Target, a DUF1127 domain-containing protein from the bacterium Aliiroseovarius sediminilitoris: MTARSQGARSDRGFATITAYLMSKSLYELHLVTVRIGSKALAKAHIALKALQMTRMLSTLSKLSDHQLAQIGITRSDIPSYAEKLMKDD
Binder, the 93-residue starting design: SDDDDDEKKEKLIEKFQKEALKYLKKIEEEKKKGKVDAEKALKELKKILEKYEDLDDNNFIYRFLKDVIDVYEKSGDAENALDIIVGFLEKML

The site lies toward the end of the target's chain. One part runs along helical residues from Arg55 to Ile71, mixing greasy side chains (Met56, Leu60, Ile71) with polar and charged ones (Lys62, His66, Gln67, Gln70). The other runs from Tyr81 through Leu85 and Met86 to the chain's last residues, Lys87, Asp88 and Asp89. The binder is a small helical protein that meets this surface mainly with its third and fourth helices. Every structure and every verdict on binding here comes from computation; nothing was measured in a lab.

Each round makes one change to the best design so far, which we call the reference. The starting design is the first reference.

## Round 1: aspartate 67 to histidine

Residue 67 sits on the binder's helix 3, facing the target's Tyr81. In the starting design, the aspartate makes a hydrogen bond to that tyrosine and little else.

The complex formed by the target and the binder bearing histidine 67 is likely much tighter than with the reference. The change is carried forward.

The modelled histidine keeps the bond to Tyr81, adds one to the backbone of the target's Ile71, and rests against both residues. Elsewhere, the binder's Asn80 and Lys91 pick up contacts too. A plausible reason is that histidine's ring is both polar and aromatic, so it can hydrogen bond while lying against greasy neighbours.

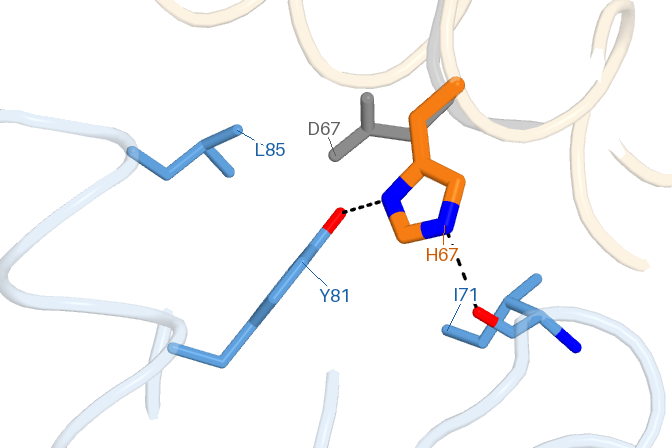
Aspartate 67 to histidine, with the old side chain in gray, the new one in orange and the target's Ile71, Tyr81 and Leu85 in blue. In every panel, a dashed line is a polar contact in that particular model; the text counts only contacts that most of the models share.

## Round 2: lysine 91 to glutamine

Residue 91 is near the end of the binder's helix 4. The lysine lies against the target's Thr59, its backbone hydrogen bonds to Arg55, and its positive charge sits close to another, on Lys62.

Now, when it comes to lysine 91 to glutamine, predicted binding to the target stays where it was. The reference keeps its lysine.

Glutamine still touches Thr59 and removes the like charge near Lys62, but the backbone bond to Arg55 is missing from the model. The relief and the loss may roughly cancel.

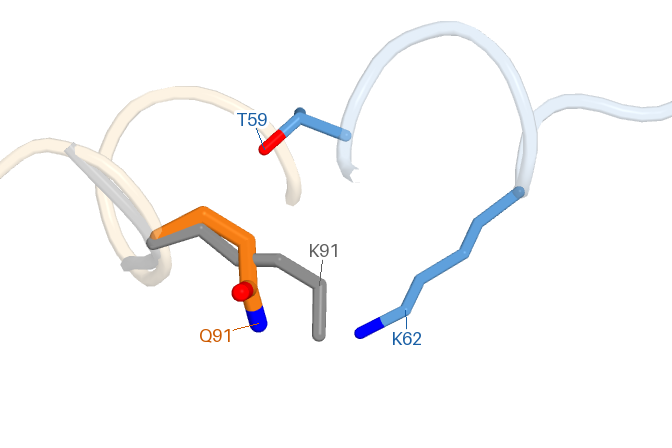
Lysine 91 to glutamine, beside the target's Thr59 and Lys62.

## Round 3: arginine 63 to lysine

Residue 63, on helix 3, faces the end of the target's chain. The arginine hydrogen bonds to the backbone of Leu85, lies against that leucine, and forms a salt bridge with Asp89.

Of the two, the reference and the lysine 63 variant, the better predicted binder of the target is the reference. The arginine stays.

Lysine still reaches the backbone of Leu85, and that of Lys87 as well, but the salt bridge with Asp89 is gone. The binder's Phe60 also loses its backbone bond to Asp89, and Asn80 lets go of Gln70. Positive charge alone seems not to be enough; arginine's larger charged group probably serves this spot better.

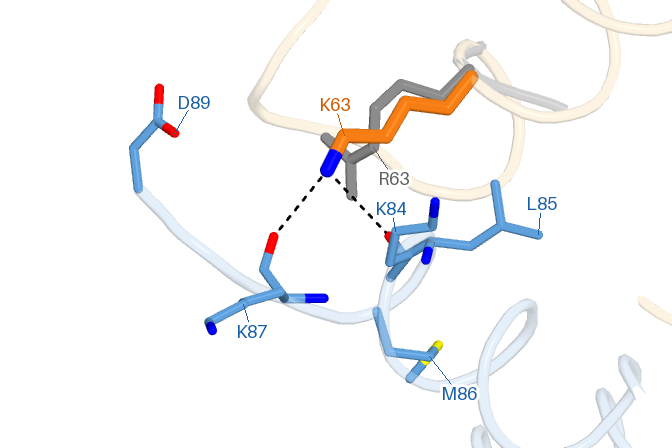
Arginine 63 to lysine, near the target's Lys84, Leu85, Met86, Lys87 and Asp89.

## Round 4: glycine 87 to glutamine

Glycine 87 is on helix 4 and has no lasting contact with the target. A glutamine here puts a longer, polar side chain where there was none.

The outcome of glycine 87 to glutamine is no real change in predicted binding to the target. The glycine remains in the reference.

The new side chain only grazes Thr59, Leu63 and Gln67. Around it, the binder's Asp83 gains a hydrogen bond to Gln67 and Phe88 reaches Thr59, while Asn80 loses His66 and the backbone of Lys91 loses Arg55. These gains and losses plausibly offset each other.

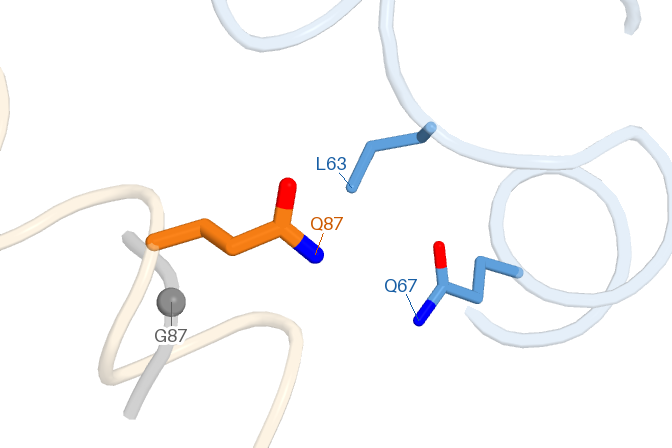
Glycine 87 to glutamine, close to the target's Leu63 and Gln67.

## Round 5: phenylalanine 60 to proline

Residue 60 is at the start of helix 3. The phenylalanine spreads over Gln52, Met56, Leu85, Met86 and Asp89, and its backbone hydrogen bonds to Asp89.

Against the target, the proline 60 variant is predicted to perform better than the reference. It becomes the new reference, carrying both histidine 67 and proline 60.

Proline itself touches less, keeping only Leu85 and Met86. Its neighbours do more: the backbone of the binder's Asp57 now bonds to the backbone of Asp89, and Arg63 adds hydrogen bonds to the backbone of Lys84 and Lys87. Contacts from Asp77 and Asn80 to the target's Gln70 and His66 are lost. The gain may come from the better-placed neighbours, though the mixed contacts don't settle it.

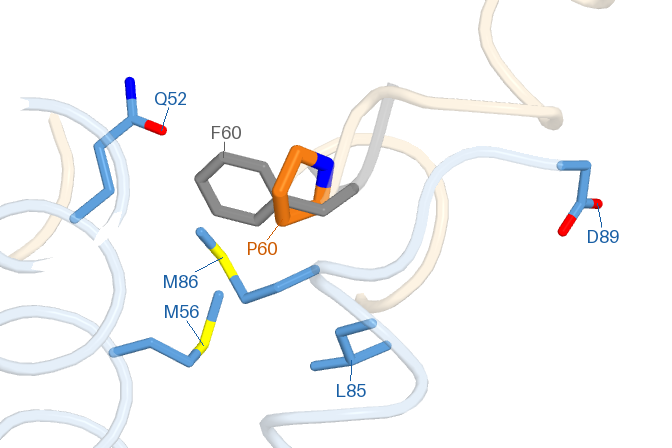
Phenylalanine 60 to proline, with the target's Gln52, Met56, Leu85, Met86 and Asp89.

## Round 6: arginine 63 to glutamate

Arginine 63 now hydrogen bonds to the backbone of Lys84, Leu85 and Lys87, lies against Leu85, and keeps its salt bridge with Asp89. Glutamate reverses the charge.

The complex formed by the target and the binder bearing glutamate 63 is likely far looser than with the reference. The change is dropped.

Glutamate merely brushes Leu85, the whole modelled docking shifts, and the backbone bond between the binder's Asp57 and Asp89 disappears. The likely reason is charge: an acid here faces another acid, Asp89.

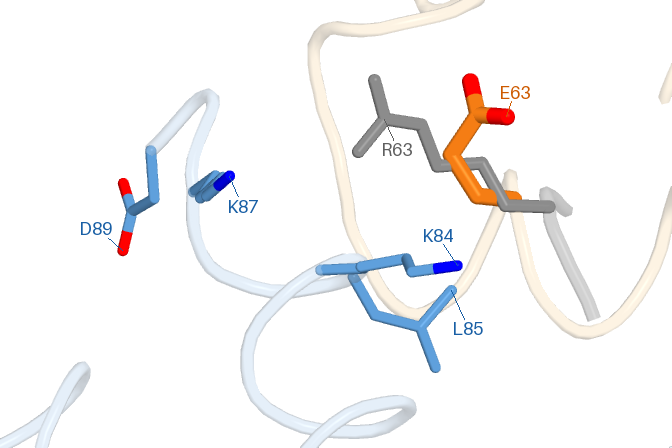
Arginine 63 to glutamate, near the target's Lys84, Leu85, Lys87 and Asp89.

## Round 7: valine 68 to phenylalanine

Valine 68 is on helix 3, where it makes slight contact with the target's Ile71. Phenylalanine is greasy too, but much larger.

Now, when it comes to valine 68 to phenylalanine, predicted binding to the target gets much worse. The valine stays.

The contacts don't explain this well. Phenylalanine rests more fully against Ile71, and the binder's Asn80 gains a hydrogen bond to Gln70, while Lys91 loses its touch on Lys62. Perhaps the larger ring is simply hard to accommodate here.

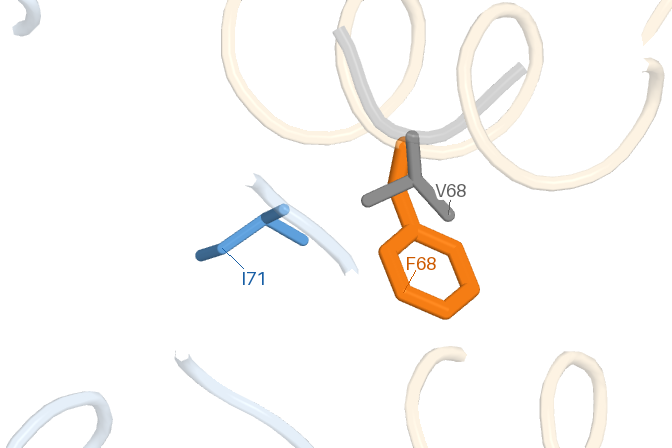
Valine 68 to phenylalanine, beside the target's Ile71.

## Round 8: aspartate 57 to glycine

Aspartate 57 is in the loop before helix 3. Its backbone hydrogen bonds to the backbone of the target's Asp89. Glycine removes the side chain altogether.

Of the two, the reference and the glycine 57 variant, the better predicted binder of the target is neither. The aspartate is kept.

The backbone bond survives unchanged, which probably explains the result: the contact never depended on the side chain.

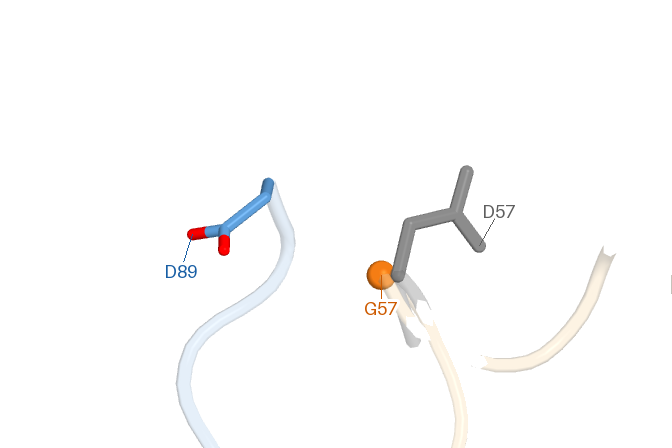
Aspartate 57 to glycine, next to the target's Asp89.

## Round 9: lysine 91 to glutamine, with proline 60 in place

This is the change from round 2, now made in a reference that has proline 60. Here the lysine lies against Thr59 and Lys62, and its backbone bonds to Arg55.

The outcome of lysine 91 to glutamine is again no real change in predicted binding to the target. The reference stands.

This time glutamine keeps all of those contacts and adds a hydrogen bond to Lys62. That extra bond brings no visible benefit, perhaps because it lies at the margin of the interface.

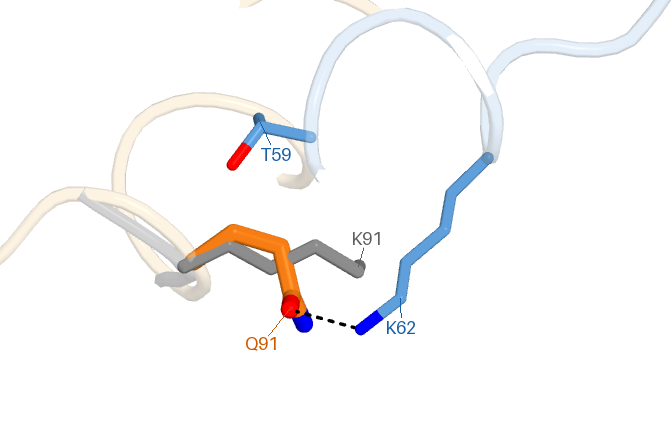
Lysine 91 to glutamine in the proline 60 design, beside the target's Thr59 and Lys62.

## Round 10: asparagine 59 to histidine

Asparagine 59 is in the same loop as residue 57, but has no lasting contact with the target.

Against the target, the histidine 59 variant is predicted to perform on par with the reference. The asparagine stays.

Histidine finds no lasting contact either. With nothing gained or lost at this position, a flat result is what one would expect.

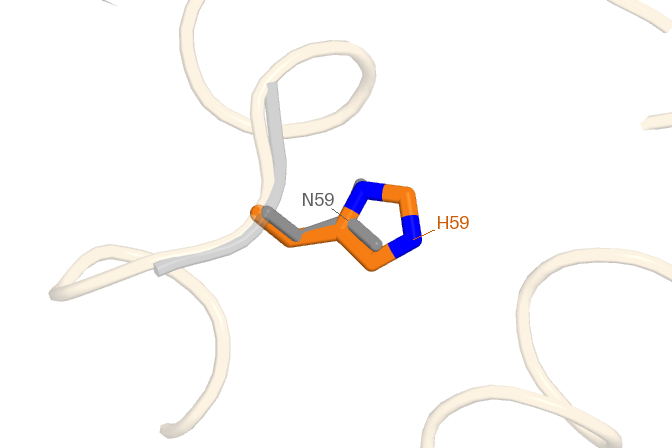
Asparagine 59 to histidine, with no target residue close enough to be drawn.

## Round 11: arginine 63 to serine

Back to arginine 63, with its backbone hydrogen bonds to Lys84, Leu85 and Lys87 and its salt bridge to Asp89. Serine is small, polar and uncharged.

The complex formed by the target and the binder bearing serine 63 is likely looser than with the reference. The arginine is retained.

Serine just skims Leu85, and the hydrogen bonds and salt bridge are gone. It is probably too short, and it has no charge to offer Asp89.

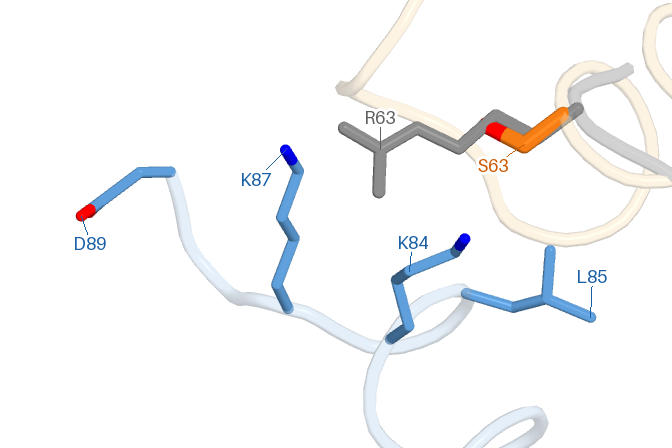
Arginine 63 to serine, near the target's Lys84, Leu85, Lys87 and Asp89.

## Round 12: aspartate 57 to arginine

Residue 57 again, held to Asp89 backbone to backbone. Arginine swaps an acid for a long, positively charged side chain near an acidic target residue.

Now, when it comes to aspartate 57 to arginine, predicted binding to the target stays where it was. The reference is unchanged.

The backbone bond persists, and the arginine also lies against Asp89, though no salt bridge appears in the model. That may be why the added charge earns nothing.

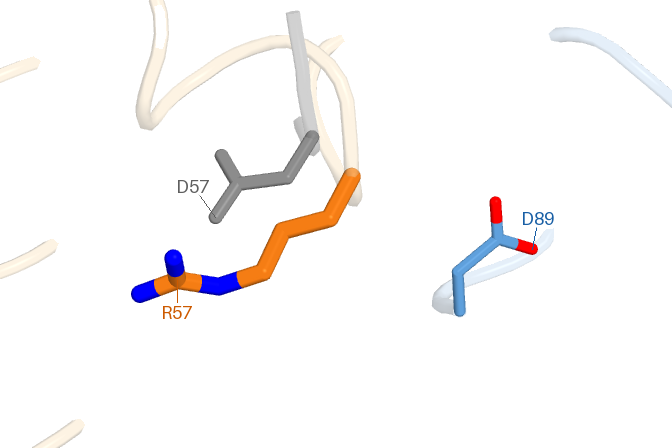
Aspartate 57 to arginine, next to the target's Asp89.

## Round 13: arginine 63 to tyrosine

Tyrosine is large and can hydrogen bond, but it lacks the positive charge that arginine 63 presents to Asp89.

Of the two, the reference and the tyrosine 63 variant, the better predicted binder of the target is the reference, by a wide margin. Arginine holds its place.

The model can't settle on a reliable way of docking this variant, so there are no new contacts to read. The missing charge is a likely contributor.

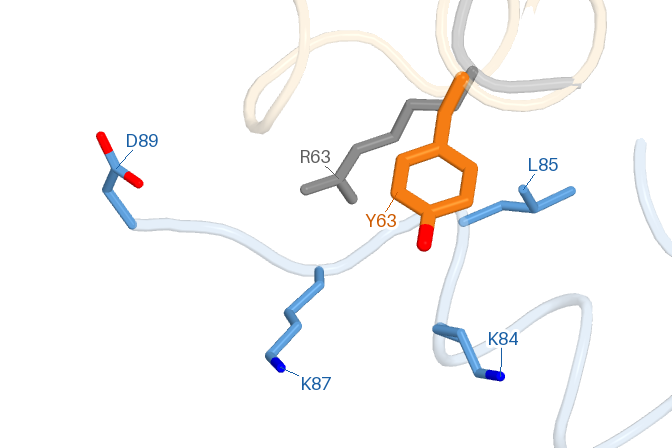
Arginine 63 to tyrosine, near the target's Lys84, Leu85, Lys87 and Asp89.

## Round 14: lysine 91 to threonine

Lysine 91 lies against Thr59 and Lys62, with its backbone bonded to Arg55. Threonine is shorter and uncharged.

The outcome of lysine 91 to threonine is no real change in predicted binding to the target. The lysine remains.

Threonine keeps the backbone bond and the touch on Thr59, but no longer reaches Lys62. The contact with Lys62 probably contributes little.

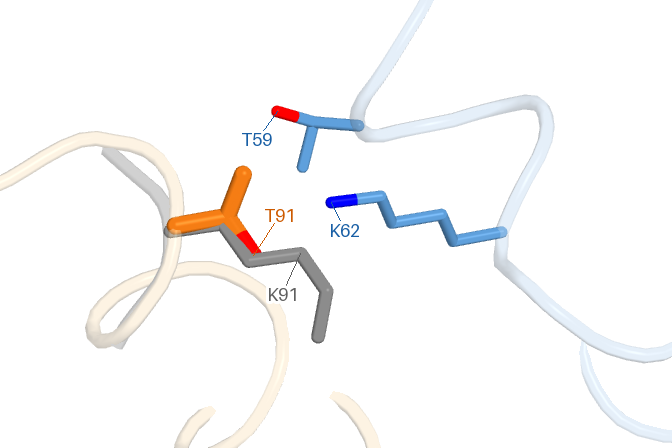
Lysine 91 to threonine, beside the target's Thr59 and Lys62.

## Round 15: histidine 67 to glutamate

Histidine 67, in place since round 1, bonds to Tyr81 and to the backbone of Ile71, and rests against both. Glutamate brings back an acid, one carbon longer than the original aspartate.

Against the target, the glutamate 67 variant is predicted to perform far worse than the reference. The histidine stays.

Glutamate holds on to Tyr81 and gains a salt bridge with Lys84, yet loses Ile71 entirely. The new salt bridge apparently doesn't make up for that, perhaps because a charged side chain suits the greasy isoleucine poorly.

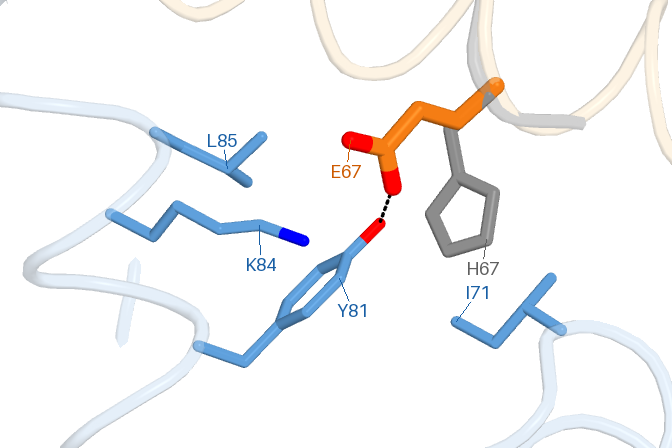
Histidine 67 to glutamate, with the target's Ile71, Tyr81, Lys84 and Leu85.

## Round 16: aspartate 56 to glutamine

Aspartate 56, at the end of helix 2, makes no lasting contact with the target. Glutamine removes its negative charge.

The complex formed by the target and the binder bearing glutamine 56 is likely no different from the reference complex. The aspartate is kept.

Glutamine makes no lasting contact either, so this position probably lies outside the working interface.

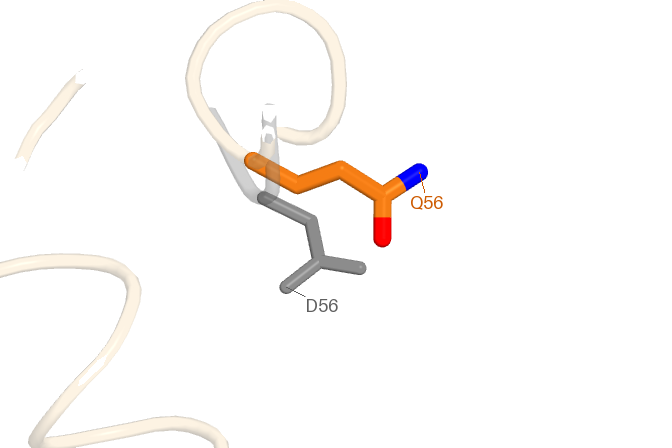
Aspartate 56 to glutamine, with no target residue close enough to be drawn.

## Round 17: histidine 67 to isoleucine

Isoleucine is greasy, like the target's Ile71, but its side chain can't replace histidine's hydrogen bonds to Tyr81 and the Ile71 backbone.

Now, when it comes to histidine 67 to isoleucine, predicted binding to the target gets much worse. The reference is unchanged.

No dependable docking emerges from the model, so the contacts can't be compared. The loss of polar bonding is the likeliest reason.

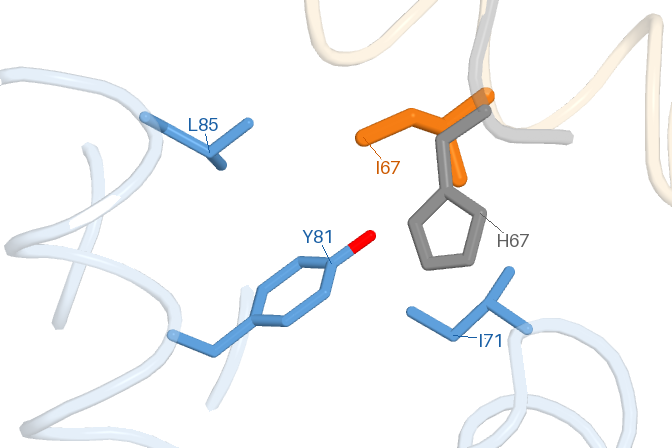
Histidine 67 to isoleucine, with the target's Ile71, Tyr81 and Leu85.

## The design that remains

The best design is the starting binder with two changes, aspartate 67 to histidine and phenylalanine 60 to proline. It is predicted to bind far better than the start.

Final design: SDDDDDEKKEKLIEKFQKEALKYLKKIEEEKKKGKVDAEKALKELKKILEKYEDLDDNNPIYRFLKHVIDVYEKSGDAENALDIIVGFLEKML

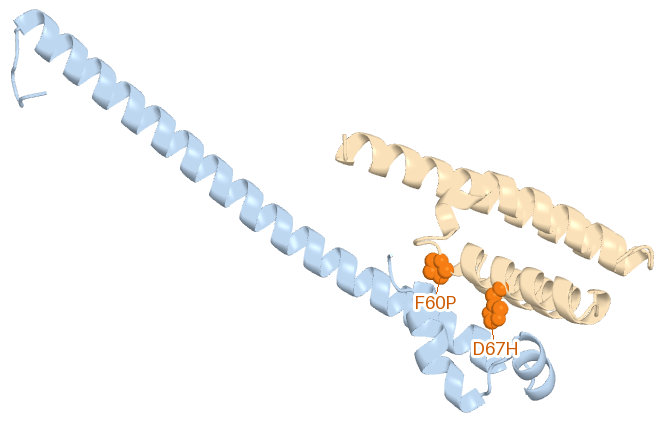
The whole final complex, with the target in pale blue, the binder in pale orange, and the side chains that differ from the start as orange spheres.

## What this target wants from a binder

The predictions favor a side chain at binder position 67 that is both polar and aromatic, able to bond with Tyr81 and the Ile71 backbone while resting against them. Histidine does this; aspartate, glutamate and isoleucine all fare much worse.

At position 63, facing the chain's end, they favor arginine. Lysine and serine are weaker, and glutamate and tyrosine much weaker, so an acid near Asp89 is best avoided, and positive charge helps most in arginine's form.

At position 60, proline is favored over phenylalanine, though that rests on one comparison and its reason is uncertain. At 68, valine is favored over phenylalanine, a warning against bulk beside Ile71.

Positions 56, 57, 59, 87 and 91 tolerate the changes tried, so they offer freedom for other design needs. Phe64, Ile84, Phe88 and Met92 give the binder its greasy contacts with the target, but none was varied, so their importance is presumed from the model alone.